The target is an HPF/RaiA family ribosome-associated protein from Verrucomicrobiaceae.

Target sequence: MKTTINCTKHLDSEHTSVWETTRELIERKHEHLRHLHPDLNKAELHLRAFSRQSEVHLLVHDSRHRLIEAHASASNLDKSISLAFKRAEVQLAKPKHLQNR

Starting nanobody, numbered sequentially along the chain: QVQLVESGGGLVQAGGSLRLSCAASGSIFSDDVVGWYRQAPGKQRELVAVIAGSTDRDYADSVEGRSTISSDNAKNTVYLQLSSLKPEDTAVYYCNAELDDGDDSYDYDEYWGQGTQVTVSS

This is the structural model for those sequences.
């Protein structure tokens, strides 16, 4: 299945030419996060990359409409994606067996 | 390829401190993403701290205020300093790195260490 995450992208030609590989990375990261947190219901990813500059903004909503935002910047777009997803993961990794947030 | 080796675990009394090290056989670049995970018996592995670059550090609520992640890029090593340790911190701690291994093909690799045991006695 293709990614269910909504991606908005502003990419130069070099990054556009490899978009399918980038999308596969995004899909793997999203599936990892959904596996750990099956109550997530939608995700949005905003990407900007040109030359050796990239920015990524990840927004994830759970079933209770909690919003998790993660931002990342790096010289490499894949590193920005990875960092944004790890930031979201660390925010979601609260041991919330009985606590609400 | 890159190998990650954790060290610095051990048995410590509650309230104590440990510094965990993750040494990489390859270079750690400033934008590389390194995380510390832990896994207690019978629990899912959880991400507890992340470092990328010189300024990006993130912590799970469970260790916020009691941990510091840092790097020494000249030694290809990332550290996790844990303090005010609790029995609940008992786990195998793993480092995880997402590195560009010098290939410009946008091939982005993930590496895991073998883990180091931390045991906190009450």
């Amino acid at each position: 299945m293709k990614t269910t995450i909504n991606c908005t992208k502003h990419l130069d030609s070099e990054h556009t030419s490899v978009w399918e590989t980038t999308r596969e990375l995004i899909e793997r990261k999203h599936e990892h996060l959904r596996h750990l947190h099956p109550d997530l219901n939608k995700a949005e990813l905003h990407l900007r990359a040109f030359s050796r500059q990239s920015e990524v903004h990840l927004l994830v909503h759970d079933s209770r409409h909690r919003l998790i935002e993660a931002h990342a910047s790096a010289s490499n777009l894949d590193k920005s994606i990875s960092l944004a997803f790890k930031r979201a993961e660390v925010q979601l990794a609260k041991p919330k067996h009985l606590q609400n947030r | 390829q890159v190998q990650l080796v954790e060290s610095g675990g051990g048995l410590v009394q509650a309230g104590g401190s440990l510094r965990l090290s993750c040494a990489a056989s390859g270079s750690i670049f400033s934008d590389d993403v390194v995380g510390w995970y832990r896994q207690a018996p019978g629990k899912q592995r959880e991400l507890v701290a992340v470092i990328a670059g010189s300024t990006d550090r993130d912590y799970a609520d469970s260790v916020e205020g009691r941990s510091t992640i840092s790097s020494d890029n000249a030694k290809n090593t990332v550290y996790l300093q844990l303090s005010s340790l609790k029995p609940e911190d008992t786990a195998v701690y793993y480092c995880n790195a997402e590195l560009d291994d010098g290939d410009d093909s946008y091939d982005y690799d993930e590496y895991w260490g073998q883990g180091t045991q931390v045991t906190v006695s009450s």

All structures here, and all verdicts on whether a mutation helped, hurt or preserved binding, were computed rather than measured.

With D32S+D100P, the complex was predicted to form more readily. In CDR1, D32 had made a salt bridge with the target's K79, which serine only grazed. In CDR3, D100 had brushed the target's N76, whereas proline packed against its D78 and K79. Removing an acid near D78 may have helped, though neither mutation was tested alone. This variant became the working design.

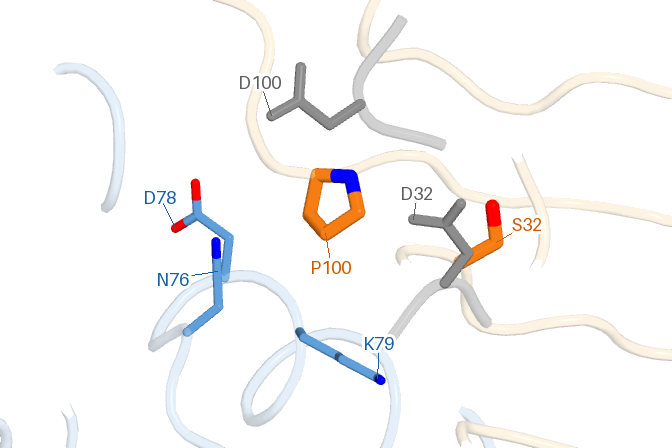
D32S+D100P near the target's N76, D78 and K79, with old side chains gray, new ones orange and target residues blue. Only one of the repeated predictions is pictured each time, with dashes for its possible hydrogen bonds; the text follows the consensus of the predictions, so the two can differ.

For G53Q+Y108E, predicted affinity declined sharply. Glutamine at CDR2 position 53 made little more contact than glycine had. In CDR3, Y108 had rested on the target's L25, and glutamate found no stable partner. Giving up that hydrophobic contact was a plausible cause.

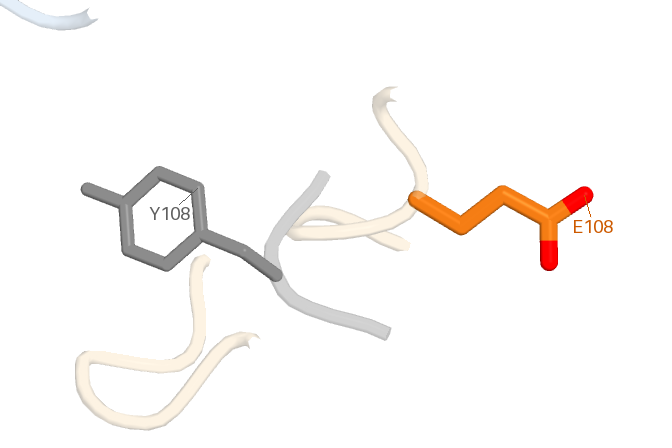
Y108E, with the old binder laid onto the new pose.

V33I+G35R fell far short of the working design in the modelling, with no reliable binding arrangement. V33 had sat against the target's S82, L83 and K86, and G35 had just reached K86. Larger side chains may have crowded this patch, with arginine also bringing positive charge toward a lysine.

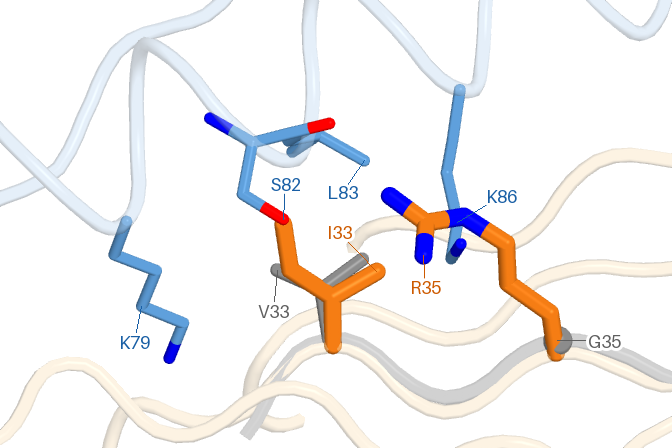
V33I+G35R laid onto the earlier pose, beside the target's K79, S82, L83 and K86.

S32R+D58Y was also predicted to perform far worse, and could not be docked with confidence. Tyrosine removed the salt bridge between CDR2's D58 and the target's R87, while arginine replaced a serine close to the target's K79. Either the lost attraction or a new repulsion could have been responsible.

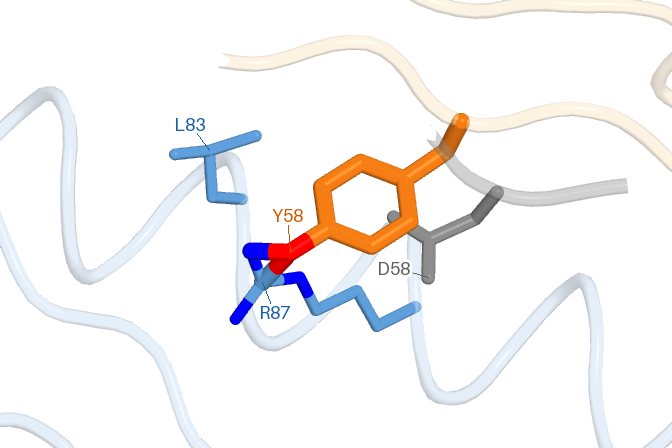
D58Y beside the target's L83 and R87.

The computed outcome for D56Y+Y108A was strongly negative, again without a dependable structure. D56 had packed against the target's L83 and R87 and paired with the arginine's charge, while Y108 had covered the target's L25. Tyrosine could not supply that charge, and alanine offered much less hydrophobic surface.

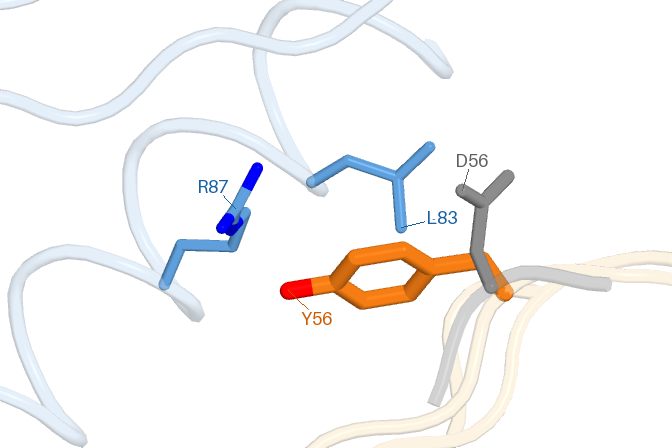
D56Y next to the target's L83 and R87.

In silico, R57T looked like a downgrade. Neither side chain at this CDR2 position held a lasting contact with the target, so direct interactions did not explain the result. The effect may have been indirect: the binder's D56 lost its packing on the target's L83, and P100 came away from the target's D78 and K79.

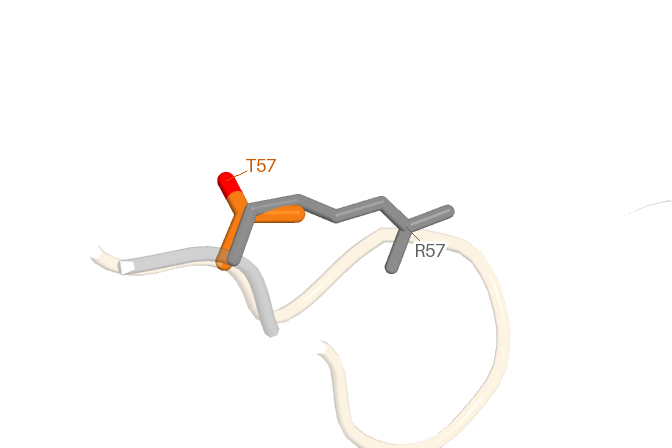
R57T in the binder's CDR2.

Upon Y108I, the modelled complex formed more readily. Isoleucine kept tyrosine's contact with the target's L25 and also packed against its D78. A compact, branched hydrophobe seemed to fit this spot better than an aromatic ring. The mutation joined the working design.

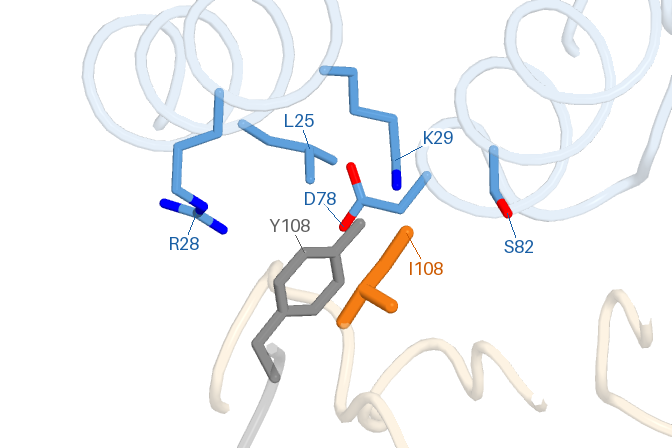
Y108I among the target's L25, R28, K29, D78 and S82.

For S30V+D56S, predicted affinity held roughly steady. Valine in CDR1 skimmed the target's K79 just as serine had. At position 56, serine replaced the packing and salt bridge with a hydrogen bond to the target's R87, suggesting that a small polar group could stand in for the acid. The working design stayed unchanged.

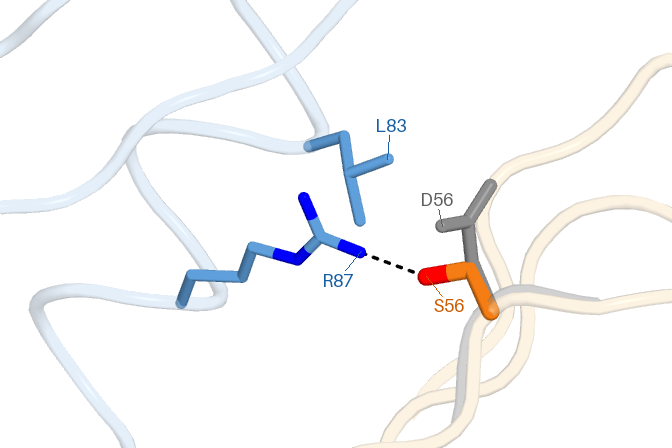
D56S beside the target's L83 and R87.

D104F+Y106G outperformed the working design in the prediction. D104 had lacked a steady partner, but phenylalanine packed on the target's E14 and H15. Y106 had hydrogen-bonded to the target's E14 and touched V18, whereas glycine bonded through its backbone to the target's D78.

Nearby, the binder's G102 gained a backbone hydrogen bond to the target's N76, and D103 gained a salt bridge with the target's R52. Glycine's flexibility may have let CDR3 resettle while the new ring took over at E14. Both mutations were carried forward, their separate contributions unknown.

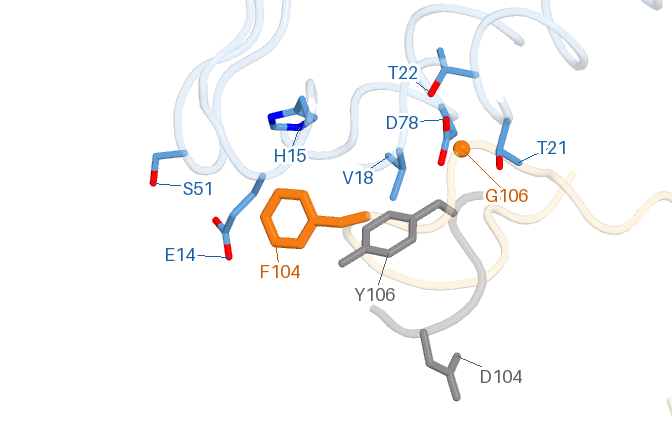
D104F+Y106G with target residues including E14, H15, V18 and D78.

V50Y+D103E was predicted to perform worse than the working design. In CDR2, V50 had touched the target's K86, and tyrosine extended this to L83, R87 and V90, hydrogen-bonding to R87. E103 kept the salt bridge to the target's R52. However, the binder's D56 and D58 stopped packing on R87, so the ring may have gained contacts at its neighbours' expense.

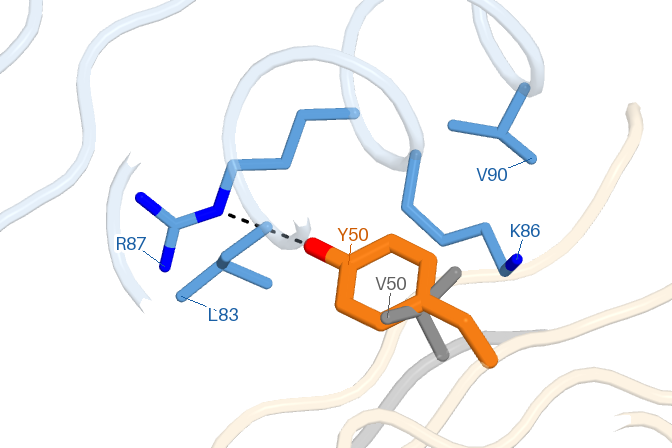
V50Y against the target's L83, K86, R87 and V90.

S30N+N96G came out negative for computed binding. Asparagine at position 30 preserved the backbone hydrogen bond that S30 now made to the target's K79. Glycine removed N96's hydrogen bond to the target's K86, and the framework's Y37 lost its bond to the target's E89. That weakened polar network made N96G the likelier cause.

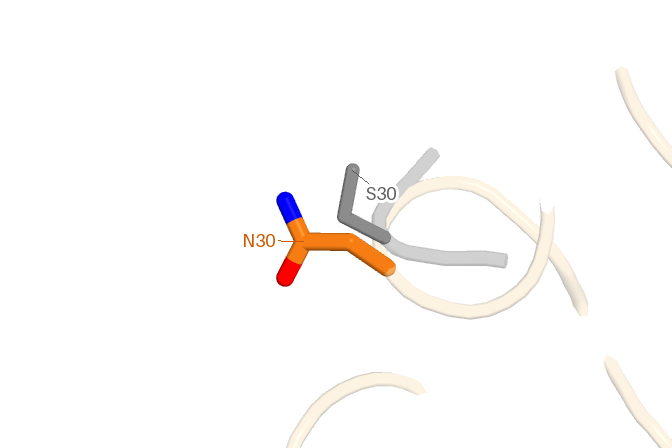
S30N in the binder's CDR1.

D103N+I108D looked like a major downgrade in silico. Neutral asparagine gave up D103's salt bridge with the target's R52, and aspartate gave up I108's packing on the target's L25 and D78. Neither found a stable replacement, and the binder's P100 and G102 also let go of the target's N76.

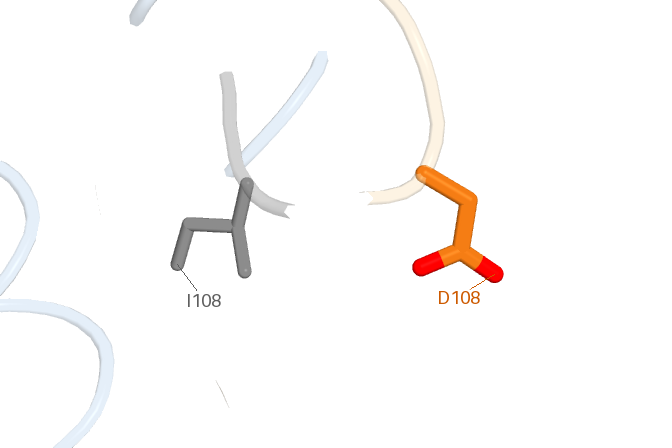
I108D, with the old binder laid onto the new pose.

With I108D alone, the complex was still predicted to form far less readily. Here aspartate made a salt bridge with the target's K29 and a hydrogen bond to its S82, but lost the packing on L25 and D78. Those polar bonds apparently could not repay the cost of putting an acid on a hydrophobic spot beside another acid.

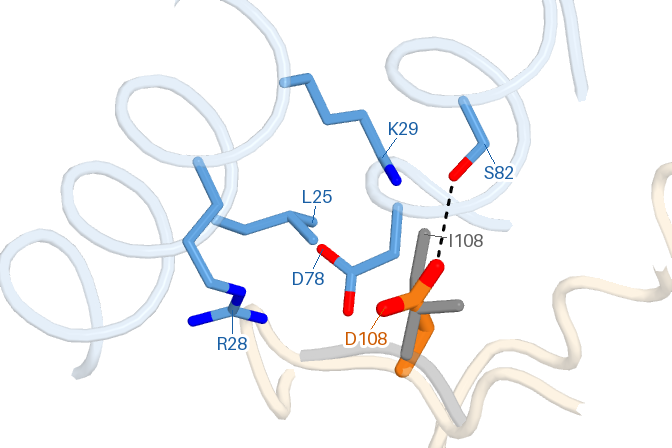
I108D among the target's L25, R28, K29, D78 and S82.

For P100L+D103K, predicted affinity declined. Proline had been packing on the target's N76 and K79, while leucine lay against D78 and K79. Lysine reversed the charge that had paired with the target's R52 and only brushed N76. The broken salt bridge may have mattered, as may the loss of proline's rigidity.

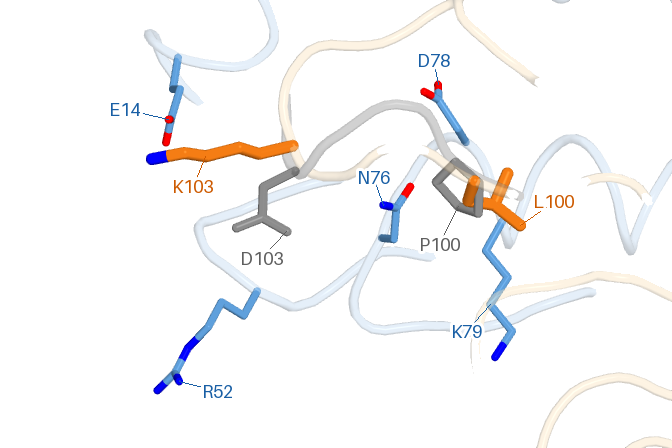
P100L+D103K near the target's E14, R52, N76, D78 and K79.

S32R+D56L badly underperformed the working design in the modelling and yielded no trustworthy complex. Arginine again replaced the serine near the target's K79, and leucine could offer the target's R87 neither aspartate's salt bridge nor a side-chain hydrogen bond. The two effects could not be separated.

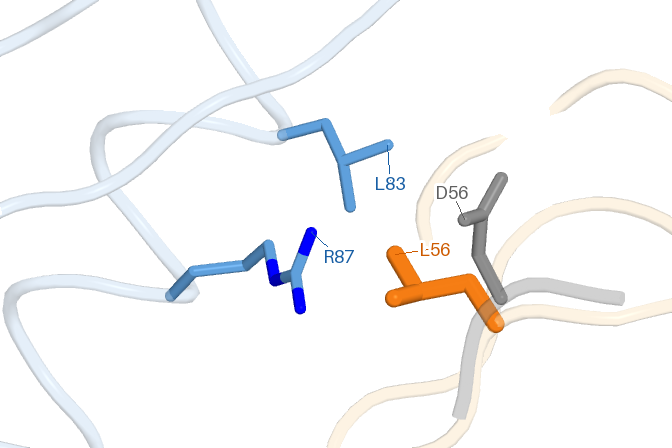
D56L beside the target's L83 and R87.

Y59G+G106L was predicted to do worse than the working design. CDR2's Y59 had only grazed the target's V90, and glycine made no steady contact. Leucine at 106 lost the backbone hydrogen bond to the target's D78, touching it and T21 only lightly. The binder's D103 also parted from the target's R52, consistent with a bulky residue reshaping the loop.

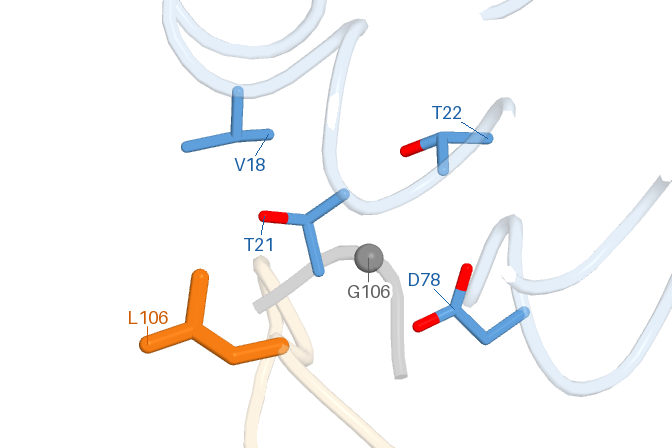
G106L near the target's V18, T21, T22 and D78.

S32E was strongly negative for computed binding. Glutamate formed a salt bridge with the target's K79, which serine had barely reached, but the nanobody shifted position. Its S30 lost the backbone bond to K79, while E98 and P100 lost their packing on the target's K86 and N76, respectively. Accommodating the longer side chain seemed to cost more than the charge pair returned.

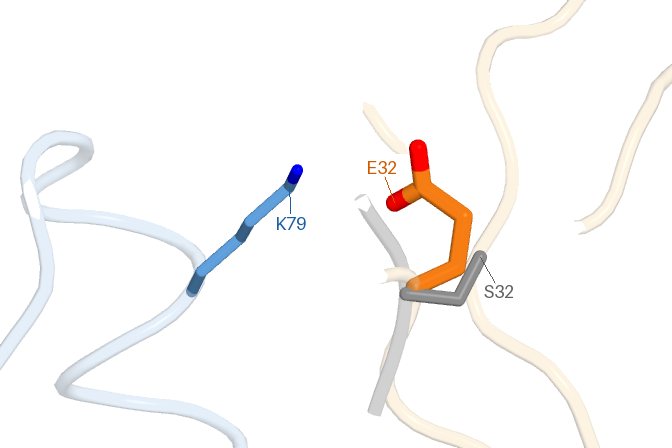
S32E beside the target's K79.

The best design overall carried D32S+D100P+D104F+Y106G+Y108I. It was predicted to bind far better than the starting nanobody, with a confidently modelled interface.

Final sequence: QVQLVESGGGLVQAGGSLRLSCAASGSIFSDSVVGWYRQAPGKQRELVAVIAGSTDRDYADSVEGRSTISSDNAKNTVYLQLSSLKPEDTAVYYCNAELPDGDFSGDIDEYWGQGTQVTVSS

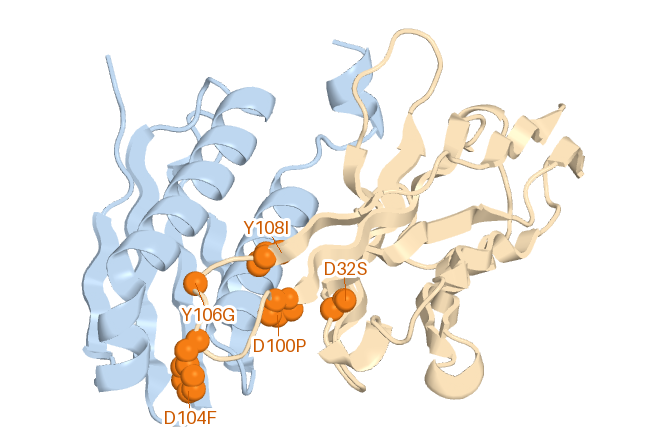
The final complex, with the target pale blue, the binder pale orange and the side chains that differ from the start as orange spheres.

The predictions favor a binder that meets the target's helix from D78 to V90 with a mix of close packing and polar bonds. The binder's V33, L47, V50 and A52 covered the surface around the target's L83 and K86. Its Y37, N96 and E98 bonded to K86, with E98 also reaching the target's K29. D56 and D58 paired with the target's R87, although a small polar residue appeared tolerable at 56.

In CDR3, the clearest preference was for a branched hydrophobe at 108, against the target's L25. The favored loop also had proline at 100, aspartate at 103 facing the target's R52, an aromatic ring at 104 on its E14 and H15, and glycine at 106 beside its D78. Support for those choices came from paired mutations and was less certain.

The predictions argue against an acid at 108, a long charged side chain in place of serine at 32, and replacing R57 with threonine. More tentatively, they discourage extra bulk at 33, 35, 50 and 56, and stripping the polar groups from 58 and 96. A new salt bridge or a broader contact was not enough when it came at the expense of the surrounding fit.